Minibinder design against a Caldimonas transposase zinc-finger protein

The target was a transposase IS204/IS1001/IS1096/IS1165 zinc-finger domain-containing protein from Caldimonas, possibly a single domain of it. Its site consisted of largely hydrophobic strands, together with neighbouring loops and helical residues that included several charged side chains.

Target sequence: MAMNASTTPAPGALPIIVETVHERGRSLRIAGRAEDCAPSCGHCGPGTRMVRHGLFTRQVRDLPQDGRPTWLAVRVTRWRCARCGHTAMPALTGIPGRRRMTQRLMAWLVDAAATRCAAQLARETGLDEKTVREVLGTARRPAAGA

Starting binder, 66 residues: SILKVMAKNAGPYEIVLAKLFIRRLREMKKEGKSEKEIEEKIKFRFGPRAIEPKDIKKIVKLLFKE

Predicted structure:
């Protein structure tokens, strides 16, 4: 059922069917395809026919596995509204549409920042320290609020 | 099994991740790591909110029974 209020990461499965796993140096590289369905058109609304309009690959960071930086390469269908011609990307649970990180990695960083500095988090995740600082939100989450 | 305890209700992606992690735990056991060291590894992997302490202890118990 729903996770209790003390469980911060939403453990919901990422909608990825794994195709390959490669261990390359320190990195873990996982390639797969999204379980996806046609999105709604943002202009015409739900129920308007959407047609497949190409493929693209999203590169996304996930939680490190055994200290290894983890990259996902997810093949995703691009869709186009048959009525207005605007393109739309499917929503992928746990992977924000314009982010190069899973929601759970971002949430974990925020939670862990209560006891760890950005440099330590960068070492633990394999992210650049600047990226960690951006997630921790010098604009969104003041250090006092951590 | 260890996988069932670790990856309850997991989808295909999470099962792959769990299998990779269990492989690492078995390597740690072969390297002579203690139960406590392995317990800490599991705690770090999941964080205090993503896995219950009772399940951590169960995983360690099963690992050392192998």
């Amino acid at each position: 059922m729903a996770m209790n209020a003390s469980t911060t990461p939403a453990p919901g499965a990422l909608p990825i069917i794994v195709e390959t796993v490669h261990e390359r140096g320190r990195s873990l590289r996982i390639a797969g395809r999204a379980e996806d369905c046609a999105p709604s058109c943002g202009h015409c609304g739900p129920g308007t026919r959407m047609v497949r309009h190409g493929l693209f690959t999203r590169q996304v960071r996930d939680l490190p596995q055994d200290g290894r930086p983890t990259w996902l390469a997810v093949r995703v269908t691009r869709w186009r509204c048959a009525r207005c011609g605007h393109t739309a990307m499917p929503a992928l649970t746990g992977i924000p549409g314009r982010r190069r990180m899973t929601q759970r990695l971002m949430a974990w960083l925020v939670d862990a920042a209560a006891t760890r500095c950005a440099a330590q988090l960068a070492r633990e995740t394999g992210l650049d320290e600047k990226t960690v600082r951006e997630v921790l939100g010098t604009a969104r989450r003041p250090a006092a609020g951590a | 099994s260890i996988l069932k305890v670790m990856a309850k209700n997991a989808g295909p992606y999470e099962i792959v991740l769990a299998k990779l992690f269990i492989r690492r735990l078995r390597e740690m056991k072969k390297e002579g790591k203690s139960e406590k060291e392995i317990e800490e590894k599991i705690k770090f992997r999941f964080g205090p909110r993503a896995i219950e302490p009772k399940d951590i202890k169960k995983i360690v118990k099963l690992l050392f029974k192998e």

All structures were computed, and the effect of each replacement was inferred from the predicted interface rather than measured.

In the starting model, the binder's second helix made most of the contacts. Its Tyr13, Val16 and Leu20 lay against hydrophobic target residues, while Glu14, Arg23 and Arg24 formed salt bridges. From the third helix, Lys41 and Arg45 reached the target loop carrying Gln65 and Asp66. Each mutant was made from, and compared with, the best design at the time, called the parent sequence.

Mutant 1. Following replacement of binder tyrosine 13 to tryptophan and glutamate 14 to valine, the complex showed severely impaired predicted binding. Tyr13 had nestled among target Leu14, Val18, Ile30 and Leu72 and hydrogen-bonded to Asp62, while Glu14 had paired with target Arg104. The mutant could not be placed reliably. The larger ring, the lost charge or both may have been responsible.

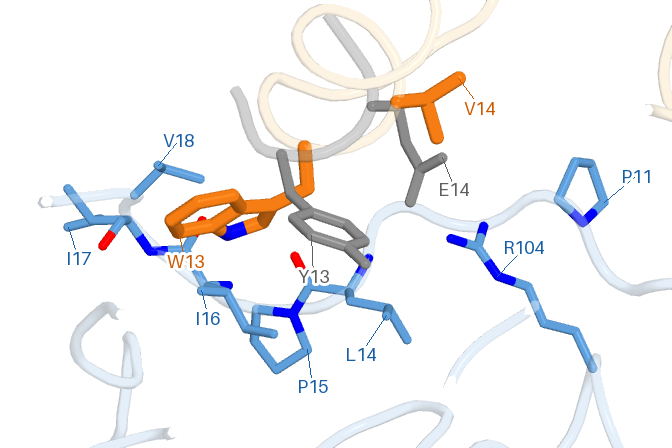
Tyrosine 13 to tryptophan and glutamate 14 to valine, with old side chains gray, new ones orange, and target residues including Leu14, Val18 and Arg104 blue. The close-ups each come from a single predicted structure, whose polar contacts are dashed; the text follows the consensus of the predictions, so the two can differ.

Mutant 2. Changing binder proline 12 to isoleucine, glutamate 14 to tryptophan and arginine 49 to serine lowered predicted affinity sharply. Pro12 and the loop residue Arg49 had only grazed the target, whereas Glu14 had rested on target Ala13 and bridged to Arg104. No dependable binding mode emerged. Loss of the acidic side chain was again a plausible cause, although it was not isolated.

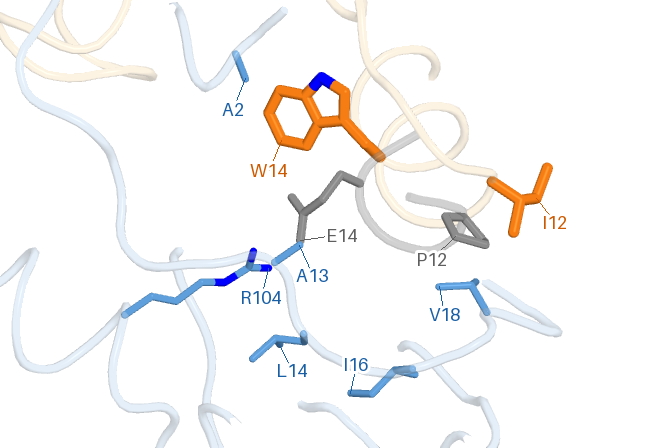
Glutamate 14 to tryptophan and proline 12 to isoleucine, with target Ala13, Ile16 and Arg104.

Mutant 3. The predicted effect of binder tyrosine 13 to glutamine on binding was strongly negative, and the binder's position became uncertain. Glutamine can form hydrogen bonds but has no aromatic face, so this single replacement suggested that the hydrophobic patch around target Val18 and Ile30 needed more than a polar partner.

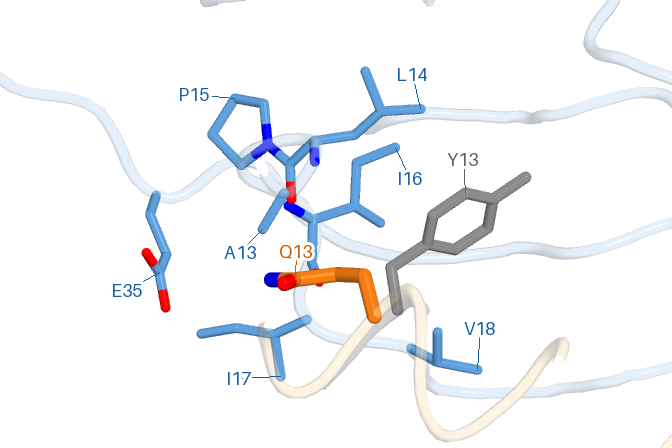
Tyrosine 13 to glutamine, overlaid on the parent's pose, with target Leu14, Ile16 and Val18.

Mutant 4. Following replacement of binder tyrosine 13 to arginine, modelled binding was greatly impaired, with no reliable arrangement of the two chains. Arginine could in principle have paired with target Asp62, but its flexible, charged side chain was probably a poor substitute for a ring among leucine, valine and isoleucine. The starting design remained the parent sequence.

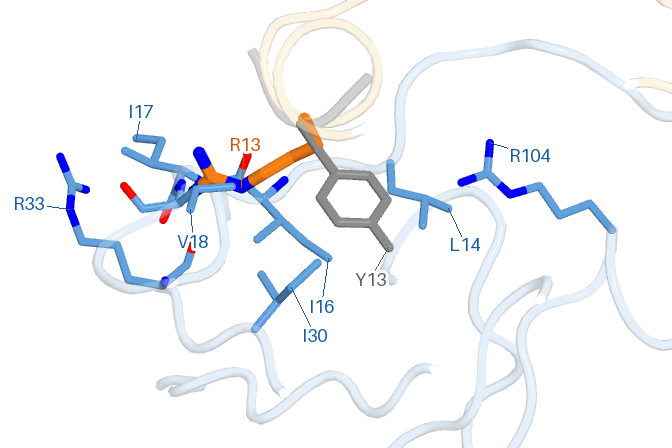
Tyrosine 13 to arginine, overlaid on the parent's pose, with target Leu14, Val18 and Ile30.

Mutant 5. Changing phenylalanine 46 to alanine, glycine 47 to lysine and proline 48 to threonine in the binder's third helix raised predicted affinity. None of the old residues had consistently touched the target. The binder now shifted, Thr48 packed against target Leu63, and Lys47 brushed target Met3. Binder Arg49 gained a hydrogen bond to target Gln65, though it also approached the like-charged Arg104. Removing proline may have let the backbone settle differently, but no single replacement could be credited. This mutant became the parent sequence.

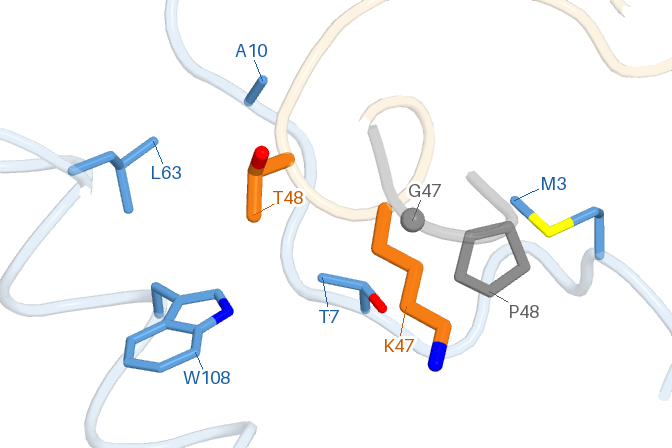
Proline 48 to threonine and glycine 47 to lysine, with target Met3, Leu63 and Trp108.

Mutant 6. The effect of returning binder lysine 47 to glycine was roughly neutral for predicted binding. A glancing contact with target Met3 gave way to equally faint ones with Leu63 and Arg104, and binder Thr48 no longer packed against Leu63. Neither the lysine nor that packing therefore seemed essential to the preceding gain. The parent sequence kept Lys47.

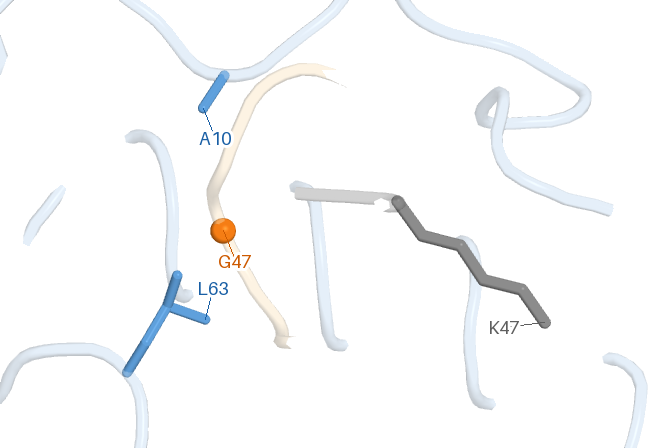
Lysine 47 to glycine, with target Ala10 and Leu63.

Mutant 7. Following replacement of binder tyrosine 13 to serine, the complex showed much poorer predicted binding. In the current parent, Tyr13 touched target Leu14, Ile16, Val18, Ile30, Asp62 and Leu72 and retained its hydrogen bond to Asp62. The mutant had no trustworthy placement. Serine preserved a hydroxyl group but was presumably too short to cover the patch or reach the aspartate.

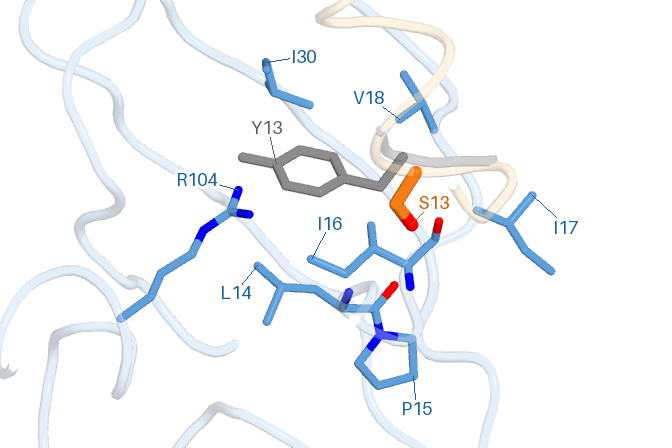
Tyrosine 13 to serine, overlaid on the parent's pose, with target Leu14, Ile16, Val18 and Ile30.

Mutant 8. Changing binder tyrosine 13 to glutamate lowered computed affinity steeply and left the binding mode unresolved. In the parent's arrangement, glutamate would have put a negative charge among hydrophobic side chains and near target Asp62. That mismatch may have compounded the loss of the ring.

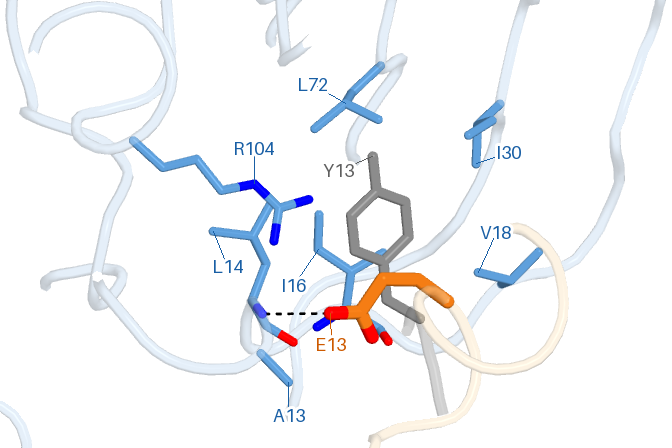
Tyrosine 13 to glutamate, with target Leu14, Val18, Ile30 and Leu72.

Mutant 9. The predicted effect of phenylalanine 44 to alanine, in the binder's third helix, was positive for binding. Neither side chain made lasting contact with the target. Elsewhere, binder Phe21 came to rest against target Asp66, while binder Arg24 lost its salt bridge to that residue. These contacts did not clearly explain the gain, which may have come from altered packing within the binder. Ala44 was carried forward in the parent sequence.

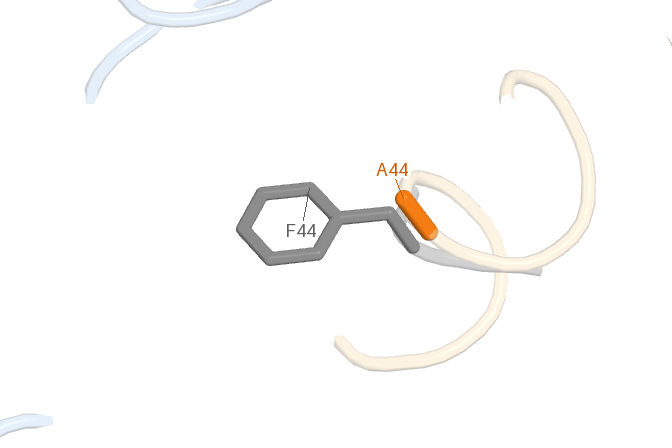
Phenylalanine 44 to alanine, with no target residue near enough to be drawn.

Mutant 10. Following replacement of binder arginine 24 to lysine and lysine 41 to tyrosine, predicted binding was impaired. Lys24 packed against target Asp66, which Arg24 had only skimmed, but Tyr41 offered Asp66 just a hydrogen bond in place of the packing and salt bridge of Lys41. Binder Leu17 and Arg45 lost their hydrogen bonds to target Gln65, and Phe21 left Asp66. New packing of binder Glu14 against target Ala13 apparently did not compensate.

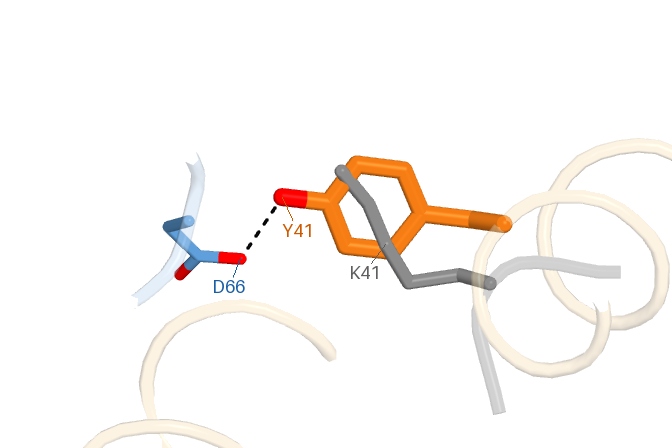
Lysine 41 to tyrosine, with target Asp66.

Mutant 11. Changing binder lysine 41 to tyrosine alone lowered predicted affinity, so this replacement was enough to cause a decline without Lys24. The salt bridge to target Asp66 again became a hydrogen bond, the binder shifted, and the same hydrogen bonds to target Gln65 disappeared. A positive charge at position 41 probably helped hold the binder against this acidic loop. The parent sequence kept Lys41.

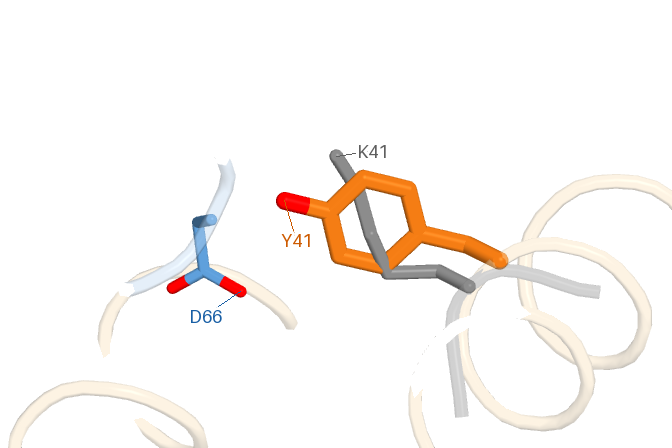
Lysine 41 to tyrosine as a single replacement, beside target Asp66.

Mutant 12. The effect of binder tyrosine 13 to arginine with arginine 45 to alanine on modelled binding was strongly negative. The replacements removed both the ring on the hydrophobic patch and a side chain that had hydrogen-bonded to target Gln65, and no credible complex resulted. Since Arg13 alone had been similarly disruptive in mutant 4, little could be learned about Ala45.

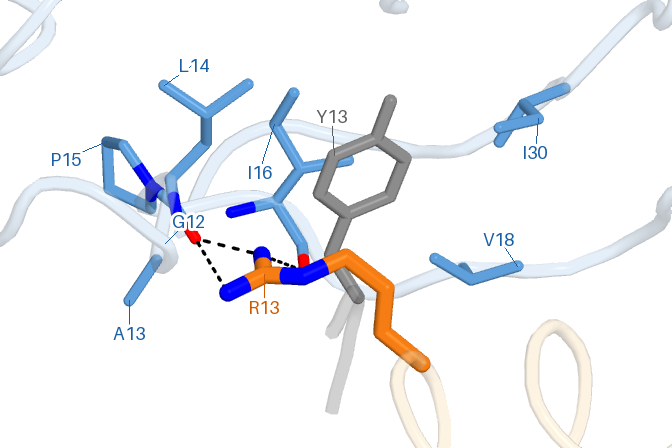
Tyrosine 13 to arginine, with target Leu14, Ile16, Val18 and Ile30.

Mutant 13. Following replacement of binder methionine 28 to leucine and alanine 50 to leucine, the complex showed improved predicted binding. Position 28, in the second helix, had no persistent target contact before or after. In the loop, Ala50 had scarcely reached target Pro11, whereas Leu50 packed against target Leu63. The binder shifted, bringing its Pro12 against target Ile17 and its Glu14 against target Ala13, with a hydrogen bond from Glu14 to the backbone of target Leu14. Binder Leu17 and Arg49 gave up hydrogen bonds to Gln65, and Phe21 moved off Asp66. The hydrophobic pairing of leucines was a likely contributor, but the replacements were not tested separately. Both entered the parent sequence.

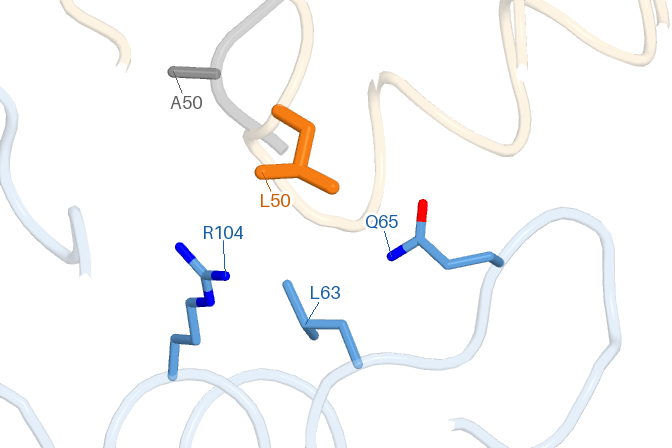
Alanine 50 to leucine, with target Leu63, Gln65 and Arg104.

Mutant 14. Changing binder glutamate 31 to glutamine, lysine 41 to tyrosine and proline 53 to lysine lowered predicted affinity greatly. Positions 31 and 53, in the second and fourth helices, stayed out of the interface. Tyr41 once more replaced the salt bridge to target Asp66 with a hydrogen bond. Binder Arg45 traded its bond to Gln65 for a salt bridge to Asp66, and Lys47 paired with target Asp111, but binder Arg23 lost target Glu23 and Thr48 moved from target Leu63 to Pro64. Tyr41 probably contributed, though the larger decline could not be assigned to one replacement.

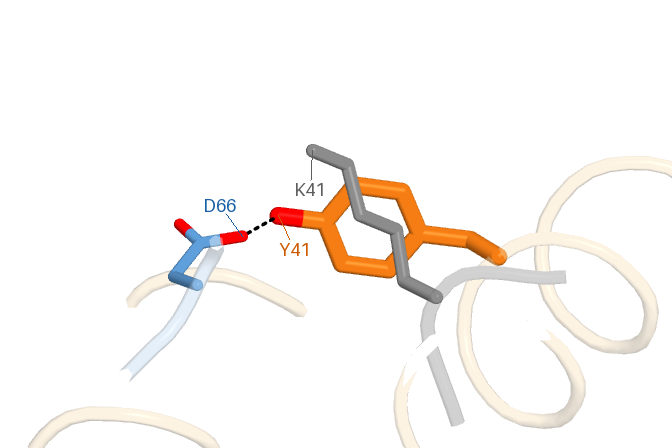
Lysine 41 to tyrosine in the triple mutant, with target Asp66.

Mutant 15. The predicted effect of binder phenylalanine 21 to glutamine and glutamate 52 to alanine on binding was strongly negative. Neither Phe21, in the second helix, nor the loop residue Glu52 had maintained contact with the target in this parent. Gln21 now hydrogen-bonded to target Gln65, while binder Arg45 lost its own bond there. Target Asp66 lost its salt bridge to Arg24 and its packing against Lys41, engaging binder Arg45 and Arg49 instead. The new polar contacts seemed to have displaced a more favorable arrangement.

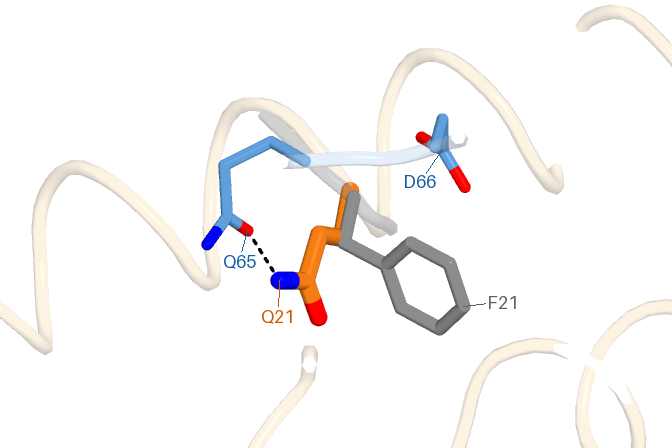
Phenylalanine 21 to glutamine, with target Gln65 and Asp66.

Mutant 16. Following replacement of binder phenylalanine 21 to glutamine and arginine 24 to lysine, predicted binding was severely impaired. Gln21 again bonded to target Gln65 as Arg45 let go. Lys24 only brushed target Asp66, which lost its salt bridges to both positions 24 and 41. As in the previous mutant, a new bridge from binder Lys47 to target Asp111 brought no rescue. Gln21 was the shared suspect, although it was never tested alone.

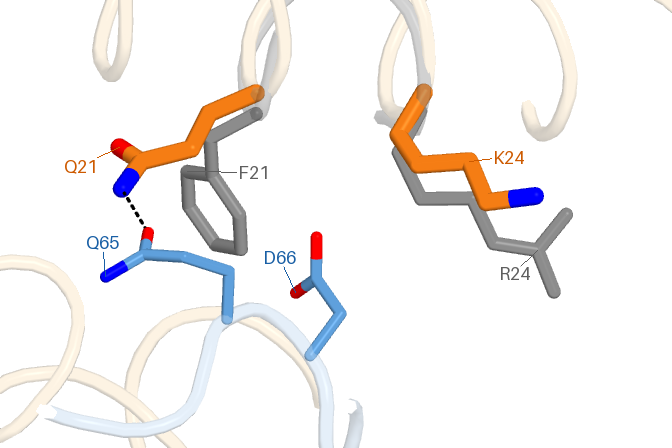
Arginine 24 to lysine and phenylalanine 21 to glutamine, with target Gln65 and Asp66.

The best design overall was mutant 13, which had a confidently modelled interface and was predicted to bind far better than the starting binder. It carried methionine 28 to leucine, phenylalanine 44 to alanine, phenylalanine 46 to alanine, glycine 47 to lysine, proline 48 to threonine and alanine 50 to leucine.

Final sequence: SILKVMAKNAGPYEIVLAKLFIRRLRELKKEGKSEKEIEEKIKARAKTRLIEPKDIKKIVKLLFKE

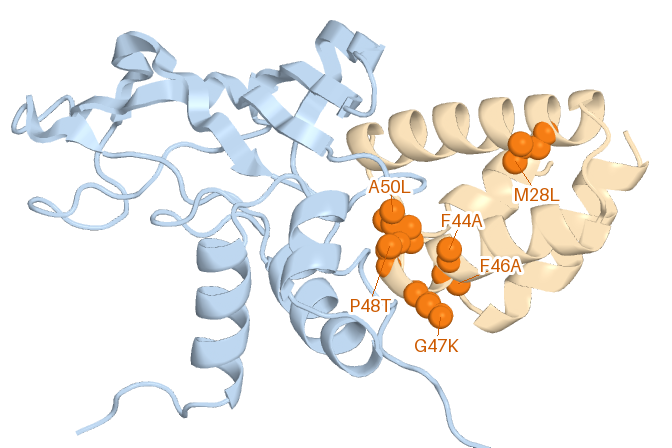
The whole final complex, with the target pale blue, the binder pale orange, and side chains that differ from the start as orange spheres.

Taken together, the predictions favored tyrosine at binder position 13, with its ring against target Leu14, Ile16, Val18, Ile30 and Leu72 and a hydrogen bond to Asp62. Binder Pro12, Val16 and Leu20 extended the nonpolar contact along the strands. Complementary charges flanked it, with binder Glu14 facing target Arg104 and binder Arg23 facing target Glu23. At the target loop, the favored design presented positive Lys41 and Arg24 to Asp66, Leu17 and Arg45 to Gln65, and Thr48 and Leu50 as packing partners for Leu63. Away from the interface, alanine was preferred to phenylalanine at binder position 44.

The predictions argued against glutamine, serine or charged residues at binder position 13, and against tyrosine at 41. Less directly, because they were tried only in combination, hydrophobic residues at 14 and glutamine at 21 were also disfavored. Designs that preserved the network around target Gln65 and Asp66, particularly the Arg45 hydrogen bond, were predicted to bind better than those that exchanged that bond for other polar contacts.